Target, a spore coat protein from a Spirochaetales bacterium: MIAVFLQARIDSSRLPGKALLPIRGKPMVQVVMERLRMISADRYVLVTDGEGKRQFSPLATGIGFEVFEGSKEDVLGRFCRAIEAYKPKTVIRATGDNPLVSWELANRILADHLKLRADYSALQGMPLGLGVEVVQASALLQAEKETLDPYDHEHVTPYLYRNPHKFYLHRPLVDLEYRSRSRVTVDTEEDYRRVEWIYRQLGAMEMPGLDDLMPLLRGIEEP

Starting design, a 63-residue minibinder: MIIEIFVFKKKYYYDGEYHDYYLLVIAIRDDDGNFINSKIFEAFEDNFDEELKKAIEFIKEYL

The site on the target combines helical residues (Asp112, Lys115, Leu116, Leu176 and Glu177) with loop residues, including Arg117, Arg179 and most of the stretch from Pro164 to Asp175. The binder faces it with three strands and a loop.

Every structure here is a model, and computation alone decides whether a change strengthens, weakens or maintains binding. Each round changes the binder and compares it with the baseline, the best design up to that point.

## Round 1: Position 10

Problem: What does Lys10Arg, in the first strand, do to binding?

Solution: Predicted affinity is much higher, and this design becomes the baseline. Arginine keeps lysine's salt bridge to target Asp112, although it also approaches the like-charged target Arg108. Binder Tyr21 now rests against target Asp175. Arginine's longer reach and broad guanidinium group may suit this spot, but the contacts only partly explain so large a gain.

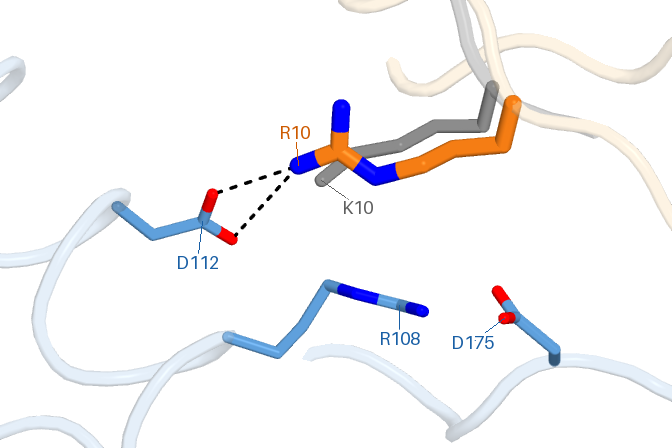
Lys10Arg near target Arg108, Asp112 and Asp175, with the old side chain gray, the new one orange and target residues blue. Throughout, dashed lines are the polar contacts of just the one model drawn; only those that persist from model to model count as bonds in the text.

## Round 2: Positions 13, 21 and 25

Problem: How do Tyr13Lys in the first strand and Tyr21Arg and Val25Trp in the second fare together?

Solution: Predicted affinity is far lower, and the variant cannot be placed reliably. In the baseline, Tyr13 makes a backbone hydrogen bond with target Glu177, Tyr21 hydrogen-bonds to target Asp175, and Val25 lies against target Leu116. Tryptophan may be too bulky there, but any of the three changes could be responsible.

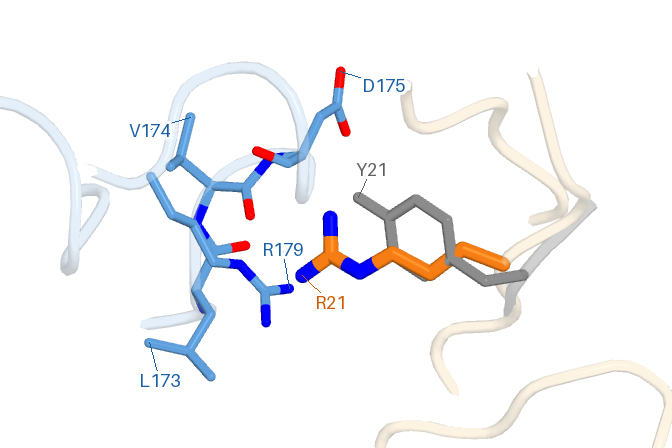
Tyr21Arg overlaid on the baseline pose, with target Leu173, Val174, Asp175 and Arg179.

## Round 3: Positions 8, 10 and 35

Problem: What happens with Phe8Trp and Arg10Asn in the first strand, plus Phe35Leu in the loop?

Solution: The predicted affinity is much lower, with no dependable binding geometry. Phe8 normally touches target Leu116, Arg10 pairs with target Asp112, and Phe35 covers the target loop from His165 to Tyr168. The changes enlarge one ring, remove a charge and remove another ring, and their effects cannot be separated.

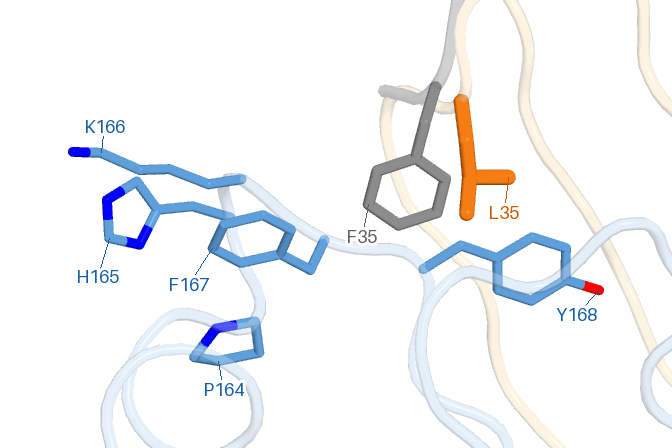
Phe35Leu overlaid on the baseline pose, beside target Pro164 through Tyr168.

## Round 4: Positions 25, 27 and 35

Problem: What comes of Val25Ala and Ala27Val in the second strand, combined with Phe35Tyr?

Solution: This trio has a far lower predicted affinity. Ala25 only grazes target Leu116, where valine sat firmly. Val27 meets target Tyr168 as alanine did, while Tyr35 keeps target Phe167 and Tyr168 but loses His165 and Lys166. Thinner packing at 25 or 35 is a plausible cause, though neither is tested alone.

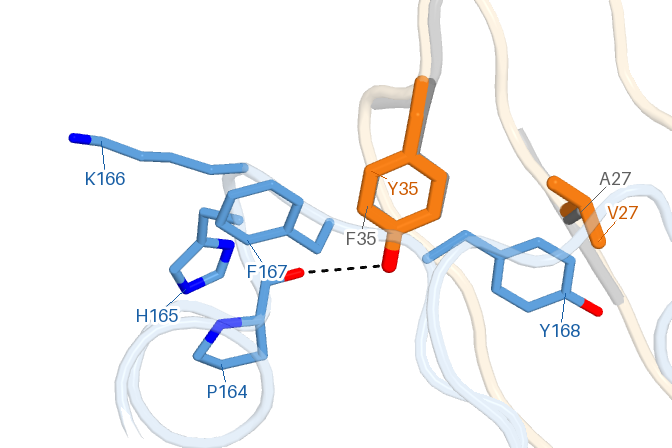
Phe35Tyr and Ala27Val beside target Pro164 through Tyr168.

## Round 5: Position 14

Problem: How does the first strand respond to Tyr14Glu?

Solution: Predicted affinity is sharply lower, and the model offers no trustworthy pose. Tyr14 touches target Leu176 in the starting design but has no consistent partner in the baseline, so contacts do not explain the loss. The ring might support the binder's own fold, or the new charge might be unwelcome.

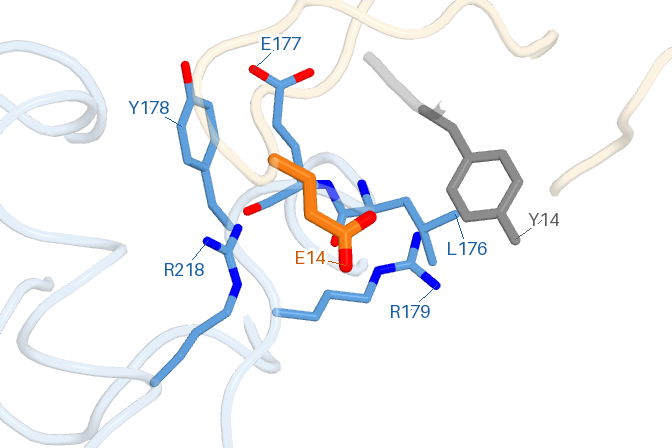
Tyr14Glu overlaid on the baseline pose, with target Leu176, Glu177, Tyr178, Arg179 and Arg218.

## Round 6: Positions 35, 36 and 38

Problem: What if Phe35Leu joins Ile36Tyr and Ser38Gly in the third strand?

Solution: Again predicted affinity is far lower, and the binder's placement is uncertain. All three original residues face one target loop: Phe35 spreads across it, Ile36 brushes His165, and Ser38 sits against Tyr168. Losing the ring could weaken this patch, and glycine could loosen the strand, but neither effect is isolated.

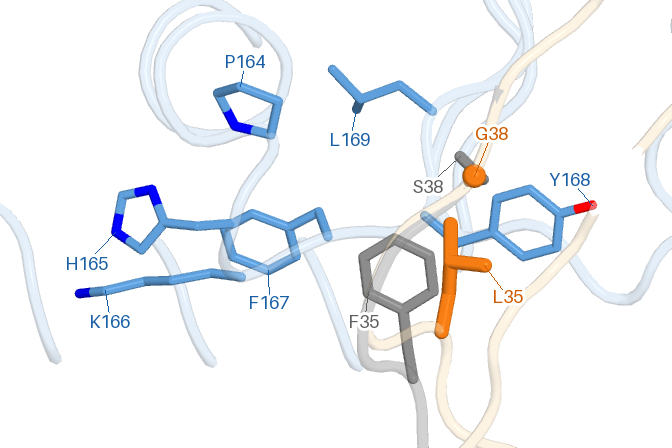
Phe35Leu and Ser38Gly overlaid on the baseline pose, with target Pro164 through Leu169.

## Round 7: Position 11

Problem: What does reversing a first-strand charge with Lys11Asp do?

Solution: Predicted affinity is lower. Lysine makes glancing contact with the acidic target residues Asp175 and Glu177, whereas aspartate brings its own negative charge toward Asp175. That repulsion probably outweighs the new contacts of binder Phe6 with target Lys115 and binder Leu23 with target Pro172.

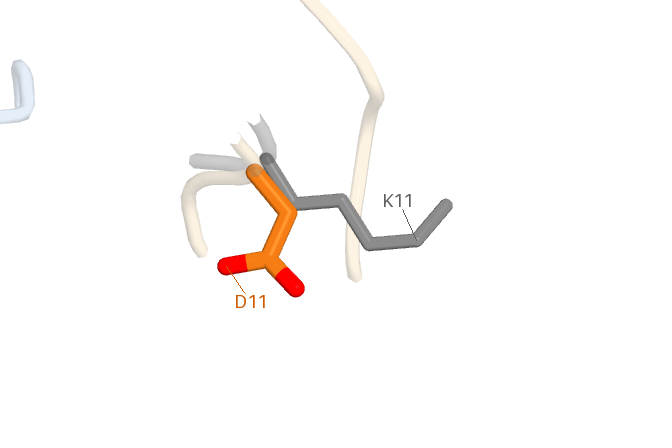
Lys11Asp, with no target residue close enough to be drawn.

## Round 8: Position 10

Problem: How does an aromatic side chain, Arg10Tyr, compare?

Solution: It gives a much lower predicted affinity and no reliable pose. Tyrosine cannot reproduce the salt bridge to target Asp112, and its rigid ring is very different from arginine's flexible chain. Either charge or shape could account for the drop.

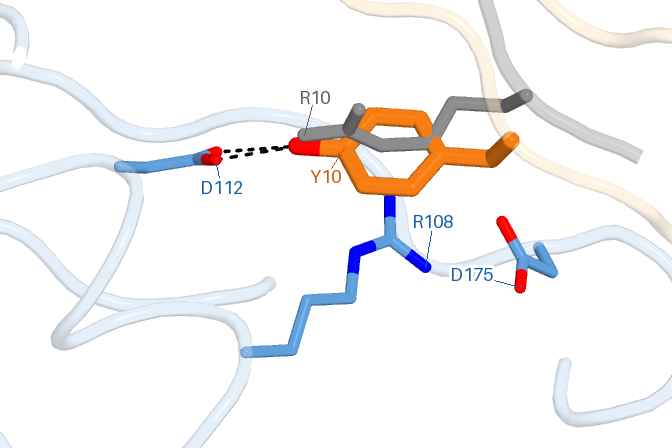
Arg10Tyr near target Arg108, Asp112 and Asp175.

## Round 9: Position 4

Problem: What is the effect of Glu4Phe, early in the first strand?

Solution: Predicted affinity is far lower. Glutamate forms a salt bridge with target Arg117, while phenylalanine finds no lasting partner. An aromatic ring can stack against arginine, but here the charge pair appears to be lost with nothing in return.

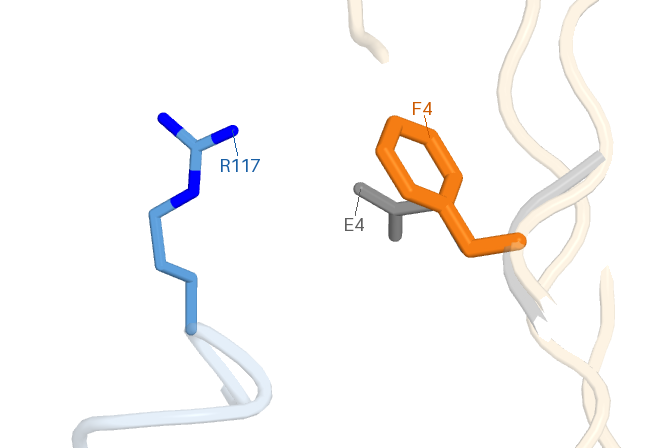
Glu4Phe beside target Arg117.

## Round 10: Positions 11, 20 and 27

Problem: How do Lys11Leu in the first strand and Asp20Ser and Ala27Ile in the second perform together?

Solution: Predicted affinity is higher, and all three changes enter the baseline. Ile27 reaches both Leu116 and Tyr168 on the target, where alanine met only Tyr168. Leu11 just skims target Glu177, and position 20 has no regular contact before or after. Fuller hydrophobic packing at 27 is an attractive explanation, but the credit belongs to the set.

Other contacts shift too. Binder Arg10 trades its Asp112 salt bridge for a hydrogen bond to the target's Leu173 backbone, near the like-charged Arg179. Binder Tyr21 moves its hydrogen bond from target Asp175 to the Leu176 backbone. Binder Phe6 gains target Lys115, and binder Tyr13 loses its bond to target Glu177.

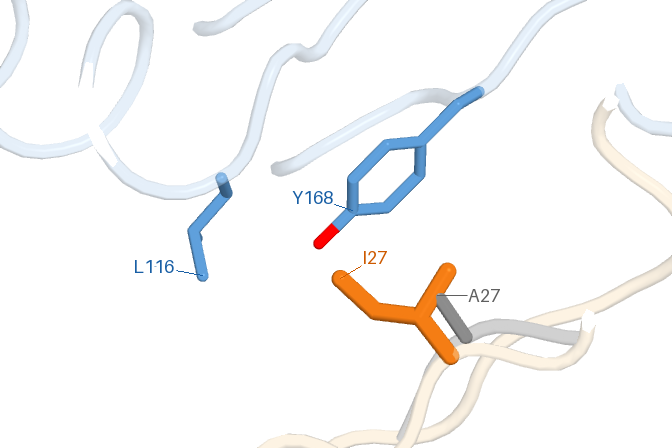
Ala27Ile with target Leu116 and Tyr168.

## Round 11: Position 6

Problem: What follows from Phe6Asp in the first strand?

Solution: The variant's predicted affinity is much lower. Phenylalanine lies across target Lys115 and Leu116. Aspartate retains only Leu116 and forms no salt bridge with the lysine, suggesting that this patch prefers a broad nonpolar surface. Binder Arg10 and Tyr21 also return to their earlier partners, target Asp112 and Asp175.

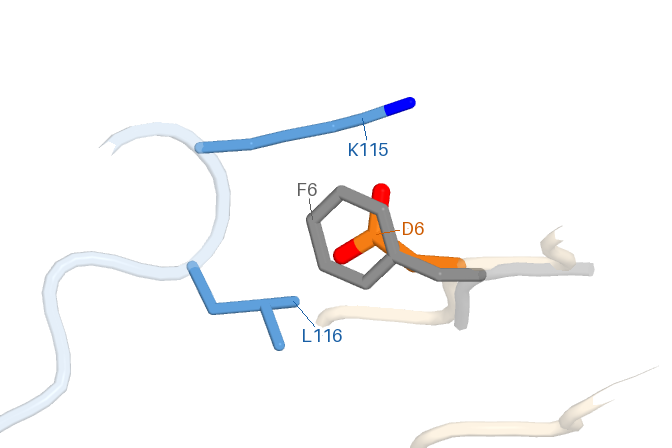
Phe6Asp beside target Lys115 and Leu116.

## Round 12: Position 12

Problem: How does Tyr12Lys, further along that strand, affect binding?

Solution: Predicted affinity is far lower. Lysine still touches target Leu176, as tyrosine does, but puts a positive charge near target Arg179. Repulsion and the missing ring may both contribute. Binder Arg10 and Tyr21 again lose their hydrogen bonds to the target backbone.

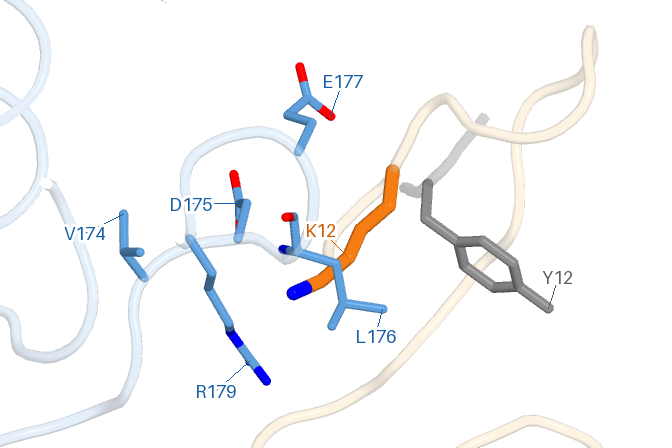
Lys in place of Tyr12, with target Val174 through Glu177 and Arg179.

## Round 13: Position 4

Problem: What about Glu4Tyr, which offers a ring with a hydroxyl?

Solution: Here too, predicted affinity is much lower. The salt bridge to target Arg117 disappears, tyrosine makes no persistent contact, and binder Phe6 slips off target Lys115. Both aromatic replacements point to the negative charge as the useful feature at position 4.

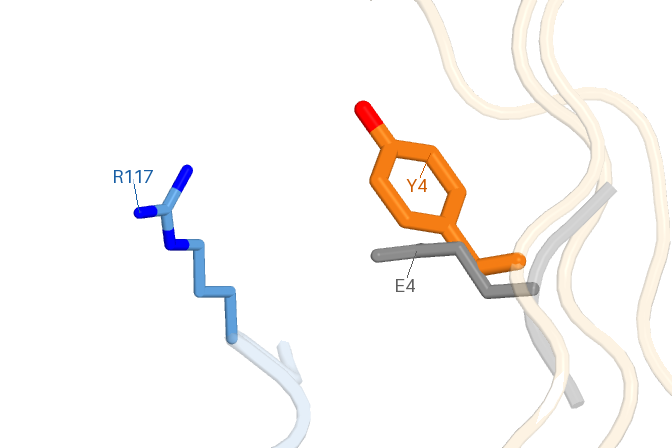
Glu4Tyr beside target Arg117.

## Round 14: Positions 10, 11 and 27

Problem: What happens when Arg10Lys, Leu11Lys and Ile27Ala restore three starting residues?

Solution: Predicted affinity is far lower. Lys10 pairs with target Asp112 instead of bonding to the Leu173 backbone, Lys11 lightly brushes target Asp175 and Glu177, and Ala27 keeps target Tyr168 but loses Leu116. Only Ser20 now differs from the start, so it seems unable to sustain the gains alone.

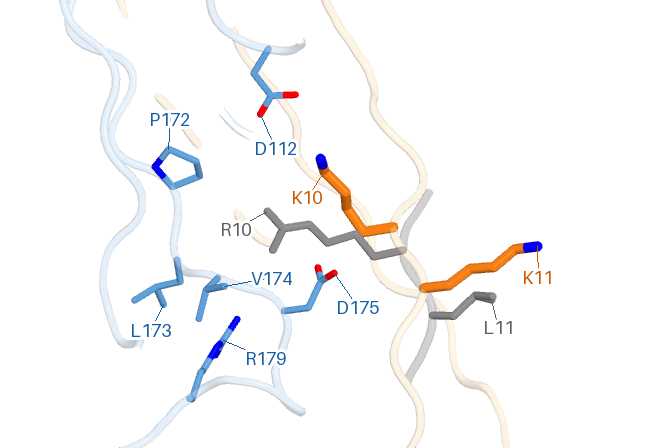
Arg10Lys and Leu11Lys with target Asp112, Pro172 through Asp175, and Arg179.

## Round 15: Positions 10, 12 and 27

Problem: How does the combination of Arg10Ala, Tyr12Phe and Ile27Ser fare?

Solution: Its predicted affinity is much lower, and no convincing pose emerges. Alanine lacks the polar tip of Arg10, which bonds to the target's Leu173 backbone. Serine is too small to be likely to span target Leu116 and Tyr168. Phe12 keeps the ring that meets target Leu176 and looks milder, but its individual effect is unknown.

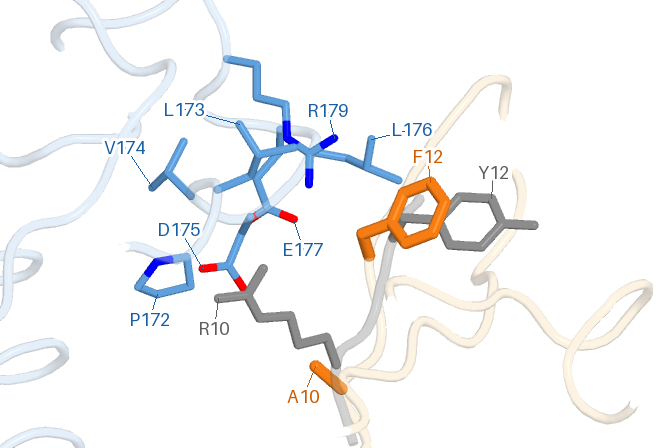
Arg10Ala and Tyr12Phe overlaid on the baseline pose, with target Pro172 through Glu177 and Arg179.

## Round 16: Position 21

Problem: What does removing a hydroxyl with Tyr21Phe do?

Solution: Predicted affinity is far lower. Tyrosine rests against target Leu176 and hydrogen-bonds to its backbone. Phenylalanine cannot make that bond and lies against target Asp175 instead, while binder Arg10 switches back to target Asp112. The hydroxyl probably holds this part of the interface in position.

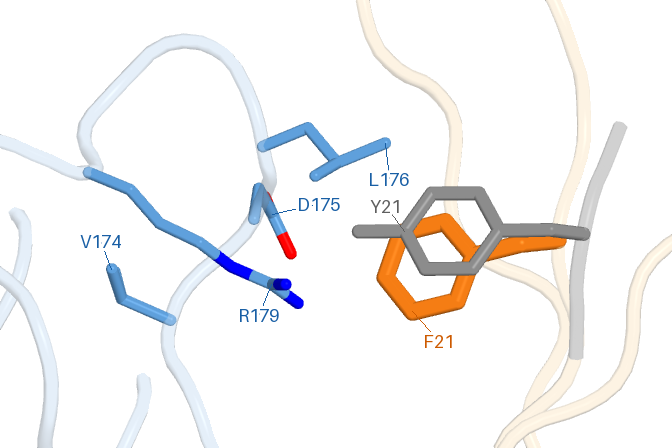
Tyr21Phe near target Val174, Asp175, Leu176 and Arg179.

## What this target wants

The best design is the one from round 10, carrying Lys10Arg, Lys11Leu, Asp20Ser and Ala27Ile. Its predicted affinity is far higher than the start's, and its interface is modelled with confidence.

Final design: MIIEIFVFKRLYYYDGEYHSYYLLVIIIRDDDGNFINSKIFEAFEDNFDEELKKAIEFIKEYL

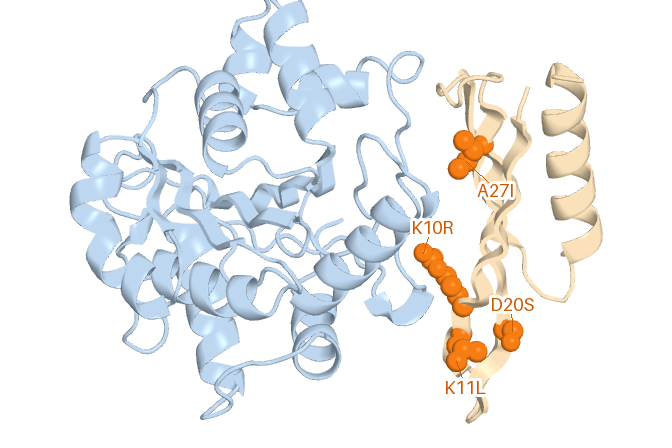
The final complex, with the target pale blue, the binder pale orange and side chains that differ from the start as orange spheres.

The predictions favor a hydrophobic center, with binder Phe6, Phe8, Val25 and Ile27 gathered around target Leu116. Binder Ile27, Phe35 and Ser38 surround target Tyr168, Ile40 covers target Pro172, and Tyr12, Tyr21 and Phe44 meet target Leu176. The evidence at 8, 25, 27, 35 and 38 comes only from combined changes, and 40 and 44 are untested.

Around that center, the models prefer specific polar groups: an acid at 4 for target Arg117, tyrosine's hydroxyl at 21, and arginine at 10, even though its partner varies. The untested binder Glu42 pairs with target Arg179, and Arg29, also untested, bonds to the backbone of target Leu116 and Arg117.

The predictions argue against aromatic rings at 4 or 10, acids at 6, 11 or 14, lysine at 12 near target Arg179, and loss of the hydroxyl at 21.